# Tuning a nanobody against a Bradyrhizobium histidine kinase

The target is a histidine kinase from Bradyrhizobium, possibly just one domain of the full protein.

Target sequence: MTQLSDSGGSLLLRELDHRIKNELTCAICAISAKAMQSNSVVVKTALLDVVDHLHQWSDVHRALQMPAQERLIDAARYLQRVCVSITKYRLAGLAISVLFSADDLQLEGERCWKLGLIVSELMTNVARHAQFDCRHPELRVELVLAGKIVKCVVSDNGSAPEAVRHGRGLTIVGELACSLGGRVHTSCVTEGFYFLLTFPMTETEQSSAGANHGVWRKVRRPQRMQRSRTEDLG

Starting nanobody: DVQLQASGGGSVQAGGSLRLSCVASQNISDFFLMGWYRQVPGSQRERVALILEEFIFYAGSVEGRFTISRDNAKNSIYLQMNNLKPEDSAVYYCRAEDGQDYWGQGTQVTVSS

This is the structural model for those sequences.
Amino acid sequence: MTQLSDSGGSLLLRELDHRIKNELTCAICAISAKAMQSNSVVVKTALLDVVDHLHQWSDVHRALQMPAQERLIDAARYLQRVCVSITKYRLAGLAISVLFSADDLQLEGERCWKLGLIVSELMTNVARHAQFDCRHPELRVELVLAGKIVKCVVSDNGSAPEAVRHGRGLTIVGELACSLGGRVHTSCVTEGFYFLLTFPMTETEQSSAGANHGVWRKVRRPQRMQRSRTEDLG
Amino acid sequence: DVQLQASGGGSVQAGGSLRLSCVASQNISDFFLMGWYRQVPGSQRERVALILEEFIFYAGSVEGRFTISRDNAKNSIYLQMNNLKPEDSAVYYCRAEDGQDYWGQGTQVTVSS
């Protein structure tokens, strides 16, 4: 059995990713050129804003691409890039505090990619459906290694009903979790919504060494919130 | 048949401490989620503290003052409540979830000025 015959669909996905990246680059260049040619400060500012958004889309696309090398990759660093990109692109304009923490661990490239897709969809679910009635909006992403089980929570303090939160994105999350050998559990209460992903490490992943506990890091500071400046576990 | 027994409520003056206990009828490692909620008459129940696997969450109003913990050997979770305020007065409920929700009987906490 050759791995090349099993990766035909993977080759097509990589080619599509390259084409999408090229199209985004072309759009960025075209809009940047028009911004540089404008004599109007209002128009130039608006176009540069669009360029910034396209860079954010490109960053999300790049962060979510299937790794092209290395059987094992640094999942904490990969997921941090995904969280930064989603925060900039899909949570832009929301005054939401995004906190990230991840234990050190390495995952096989395709599995790390699936983790990133799951987290991206769960964070996007917050942007589409969460309602923050009274408090400081908060989103937390935490990756923990518990023995041989990888556990990842995405949570918010929104109040939207669970039925509103369901959709095609959560169906895809369930399928991706199953392909990791894991599952997603959701729990919804009046002031919080919690997605828990669990999946086992492979034997290859288990043989990698050097796990350290994650430290909470603020991914994005709320611009109008002057009360929330702490980055600790809490 | 999952049962949760909450205890440890009582009356205390502001600034005081209480510790709530919740004992489960089965191994608490079988639950995805356990935690404490509270309810003031006329309001919805609100989350106070939650353990979801290795993850711990607190309501902002209690963070730094309350500590949730578990003891798998005793099939129990605890809520240590320090520096209590009159606003913390409520009926406190223990919750567990394994795909279905289980709620314990409430225990009253009253904090007087």

The site lies mostly on β-strands, which carry target residues E142, V144, K151, C152, V153, S155, H185 through V189, Y194 and L196, with T190 and E191 in a loop. Numbering is sequential along each chain rather than by an antibody scheme.

Every verdict on binding here, like every structure, is computed rather than measured. Each design modifies the working design, meaning the best so far. At first that is the starting nanobody, which cannot be placed on the target with confidence.

## Design 1: L52Y+F55Y+E97Y

L52Y+F55Y+E97Y is predicted to bind worse than the start. It puts two tyrosines in the binder's CDR2 loop and one in CDR3. Tyrosine is common in antibody interfaces, but neither version has a reliable placement, so contacts cannot explain the result.

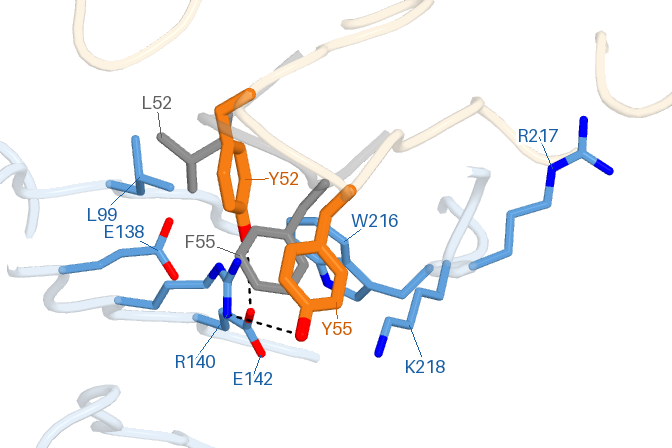
F55Y and L52Y near target E138, R140 and E142, with the old binder laid onto the new pose (old side chains gray, new ones orange, target residues blue). Throughout, dashed lines are the polar contacts of just the one model drawn; the text counts only contacts that most of the models share.

## Design 2: L52V+E54Q+F55I

With L52V+E54Q+F55I, the modelled interface deteriorates. CDR2 gets two smaller, β-branched side chains and loses a negative charge, while the binding mode stays uncertain.

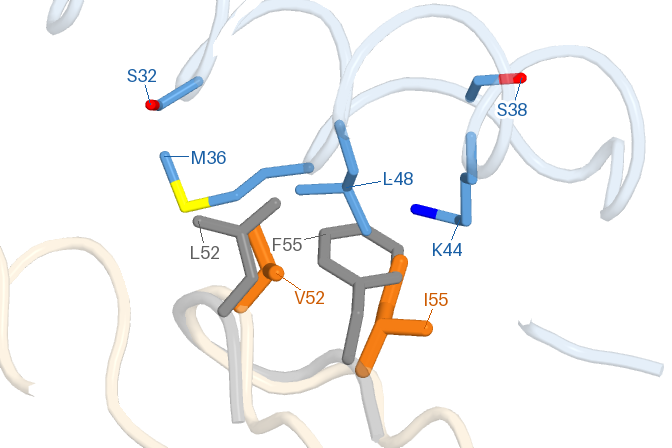
F55I and L52V near target M36, K44 and L48, with the old binder laid onto the new pose.

## Design 3: E97N

E97N alone is expected to reduce affinity. A CDR3 acid becomes a shorter, neutral amide, but neither can be assigned a partner on the target.

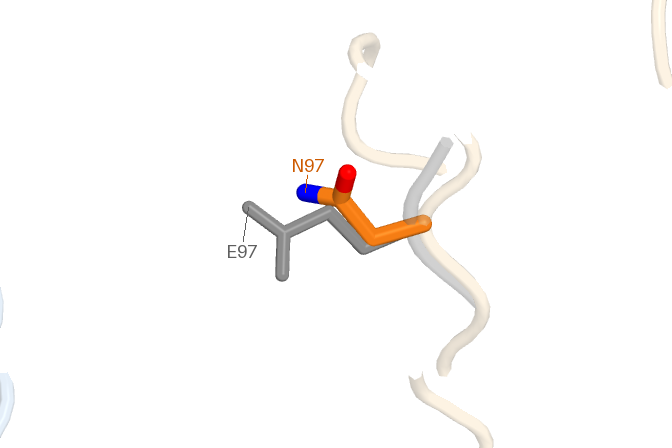
E97N, with the old binder laid onto the new pose and no target residue close enough to draw.

## Design 4: L52F+F57Y+G99E

The modelled interaction gets weaker with L52F+F57Y+G99E. CDR2 gains a ring and a hydroxyl, and CDR3 trades a flexible glycine for an acid. The placement is too doubtful to show which matters.

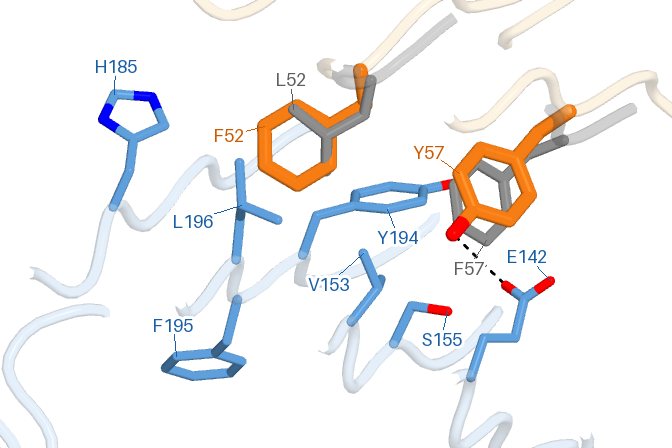
F57Y and L52F near target V153, Y194 and L196.

## Design 5: E53Y+F57Q+E97Y

E53Y+F57Q+E97Y is predicted to bind worse. Tyrosines replace one acid each in CDR2 and CDR3, and a CDR2 ring gives way to a polar amide. No convincing complex emerges.

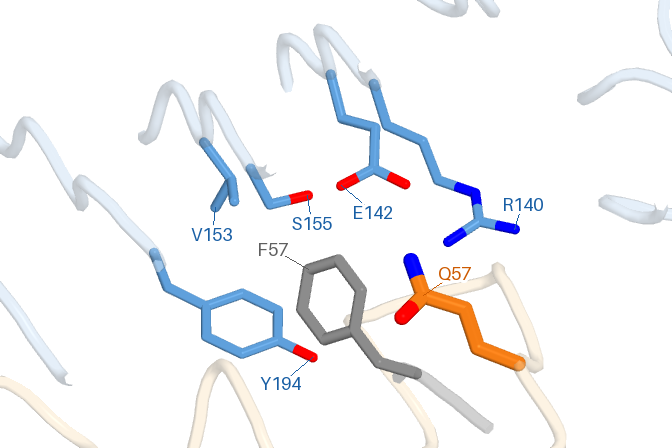
F57Q near target R140, V153 and Y194.

## Design 6: E54Y+F55K+E97N

After E54Y+F55K+E97N, the modelled interface deteriorates. Removing two acids and adding a lysine makes the loops more positive, without settling where they sit. The starting nanobody is still the working design.

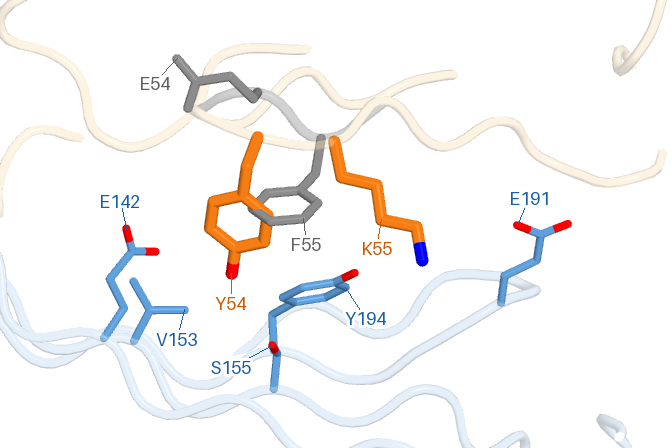
F55K and E54Y near target E142, E191 and Y194, with the old binder laid onto the new pose.

## Design 7: I56T+E97Q+G99D

I56T+E97Q+G99D is predicted to bind better, and the nanobody now takes up a credible position. In CDR2, T56 makes a backbone hydrogen bond with target R140. In CDR3, Q97 hydrogen-bonds to target S187, while D99 has no consistent partner.

An amide can both donate to and accept from a serine hydroxyl, so Q97 is a plausible contributor, though no change is isolated. All three carry forward into the working design.

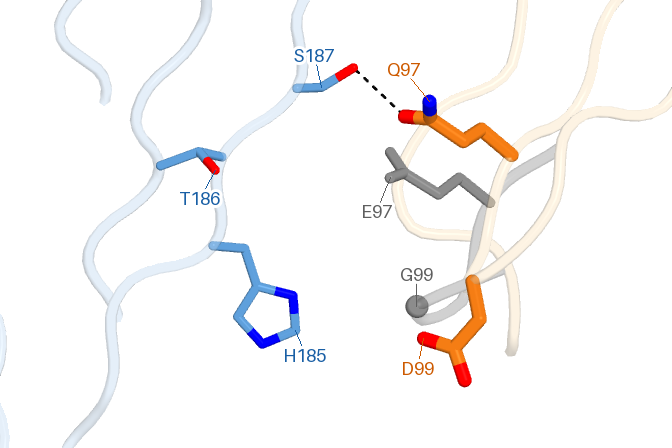
E97Q and G99D with target H185, T186 and S187.

## Design 8: L33F+L50F+E54F

L33F+L50F+E54F is expected to reduce affinity sharply. In the working design, binder L33 in CDR1 just grazes target S187 and V189, and binder L50 in CDR2 rests against target Y194. Binder E54 lies along target V144, A146 and K151, forming a salt bridge with the lysine.

With three phenylalanines there, the placement becomes unreliable. The rings may be too bulky for these spots.

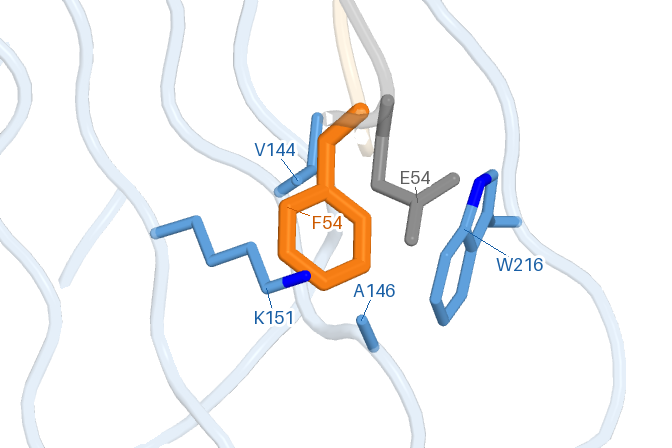
E54F near target V144, A146 and K151, with the variant laid onto the earlier pose.

## Design 9: E53Y+F55Q+F57I

The modelled interaction gets much weaker with E53Y+F55Q+F57I. Beforehand, binder E53 touches target L196 and pairs its charge with K151. Binder F55 covers target E142, V144, K151, C152, V153 and L196, while binder F57 meets target R140, V153 and Y194.

The variant has no dependable binding mode. It removes a salt bridge partner and both rings from a largely hydrophobic patch, and any of these losses could be responsible.

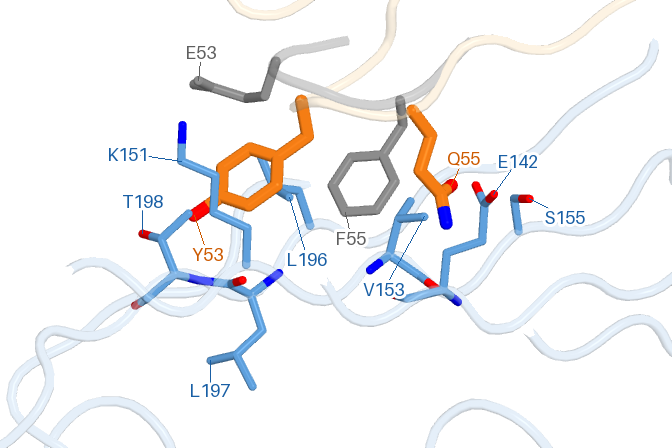
F55Q and E53Y near target K151, V153 and L196, with the variant laid onto the earlier pose.

## Design 10: L33I+E53G+R95K

L33I+E53G+R95K is predicted to bind far worse, and its position on the target becomes unclear. Glycine cannot keep binder E53's salt bridge to target K151, which makes it a reasonable suspect. However, the other changes also alter contacting residues: L33 at its light touch on the target, and R95 in CDR3, which leans on target V189.

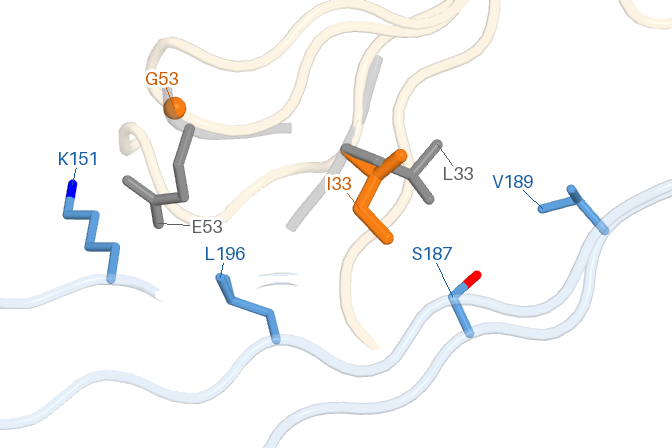
L33I and E53G near target K151, S187, V189 and L196, with the variant laid onto the earlier pose.

## Design 11: F32W+L50F+R95L

With F32W+L50F+R95L, the modelled interface deteriorates badly. Binder F32 in CDR1 normally nestles against target H185, T186, S187 and L196, while binder L50 and R95 meet target Y194 and V189, respectively. The new contacts cannot be trusted, but the larger rings may crowd the strands. L50F appears in two large setbacks, though never alone.

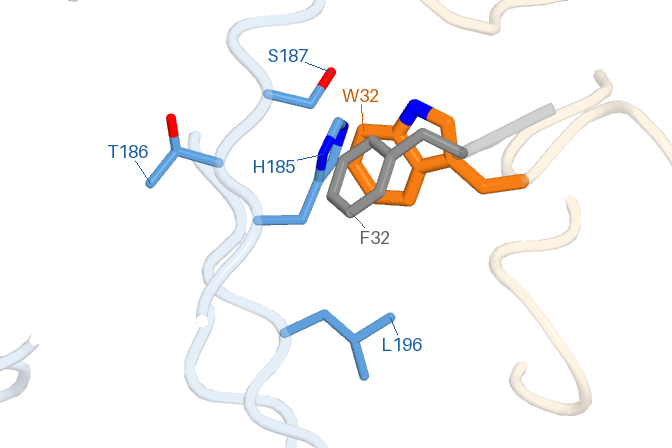
F32W near target H185, T186, S187 and L196.

## Design 12: E53D+F55T+R95M

E53D+F55T+R95M is expected to reduce affinity greatly, and leaves no well-defined complex. Aspartate retains the charge that pairs with target K151, and methionine could in principle still contact target V189. Threonine is much too small to cover binder F55's footprint, so it seems the likeliest cause. Design 7 remains the working design.

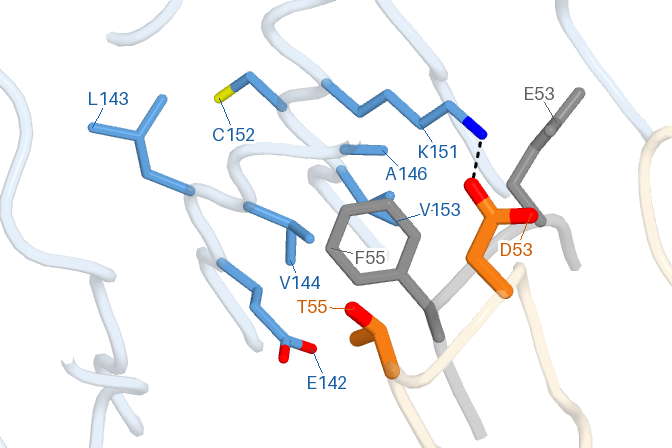
F55T and E53D near target E142, V144, K151 and V153.

## Design 13: E53D+E54V+Q97N

The modelled interaction gets much stronger with E53D+E54V+Q97N. Binder D53 keeps the salt bridge to target K151 and the contact with L196. Binder V54 gives up its salt bridge and its contact with target A146, but still sits against V144 and K151. Binder N97 preserves the hydrogen bond to target S187, and framework R47 gains one to target Y194.

One acid therefore seems enough for K151, and three shorter side chains may let the binder seat more closely. Context evidently matters, since asparagine at 97 is unfavorable in the starting sequence. The credit belongs to the set, which becomes part of the working design.

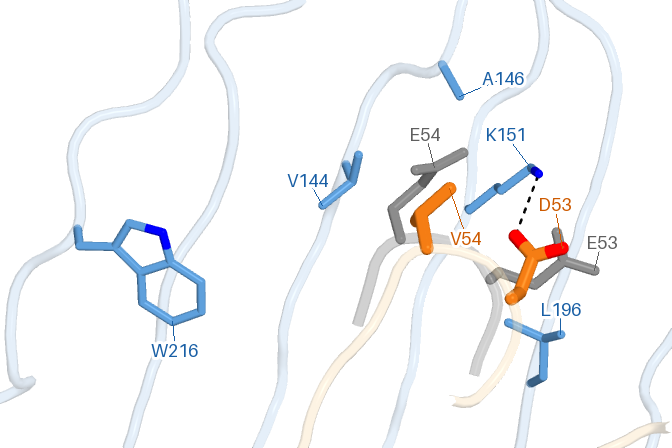
E54V and E53D near target V144, K151 and L196.

## Design 14: R95Y

The modelled interface improves with R95Y, a single change that carries forward. The tyrosine contacts target V189, as the arginine does. The gains appear elsewhere: binder F32 and L33 now reach target Y194, and framework Y37 hydrogen-bonds to the backbone of target T190.

A rigid ring against the valine may help position the surrounding residues. Lysine, leucine and methionine at 95 come only with other changes, so their own effects are unknown.

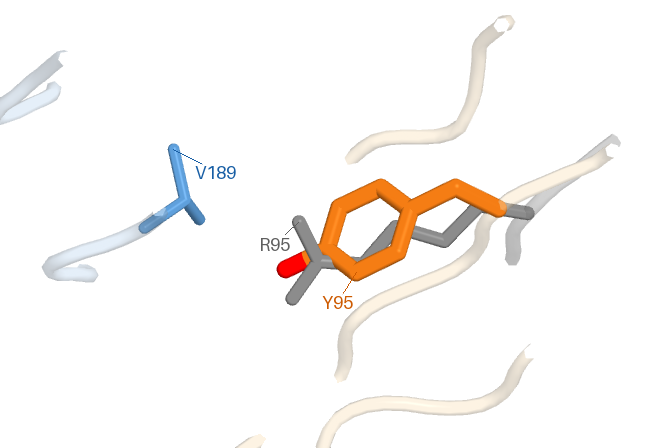
R95Y beside target V189.

## What this target wants from a binder

Design 14 is the best overall and is predicted to bind far better than the start, with moderate confidence in its modelled interface. It carries E53D+E54V+I56T+R95Y+E97N+G99D.

Final sequence: DVQLQASGGGSVQAGGSLRLSCVASQNISDFFLMGWYRQVPGSQRERVALILDVFTFYAGSVEGRFTISRDNAKNSIYLQMNNLKPEDSAVYYCYANDDQDYWGQGTQVTVSS

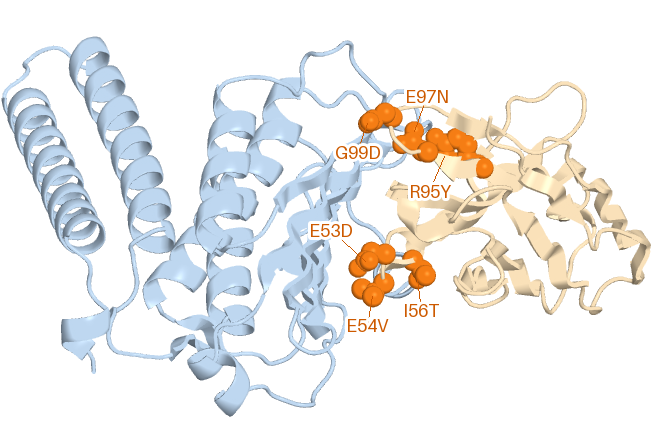
The final complex, with the target pale blue, the binder pale orange and side chains that differ from the start as orange spheres.

The predictions favor aromatic and aliphatic side chains covering the target's strands. Binder F55 spans the patch around target V144, V153 and L196, and binder F32 covers target H185 through S187. Target Y194 is a hub, contacted by binder F32, L33, L50, L52 and F57. A compact valine at binder position 54 fits against target V144, and tyrosine at 95 suits target V189.

Around this core, the favored polar groups are a short acid at binder position 53 for target K151 and a short amide at 97 for target S187. Framework Y37 and R47 add hydrogen bonds.

The predictions argue against replacing F55 or F57, removing the acid at 53, or enlarging binder residues 32, 33 and 50. Those warnings come from combined changes, so each is provisional for the individual residue.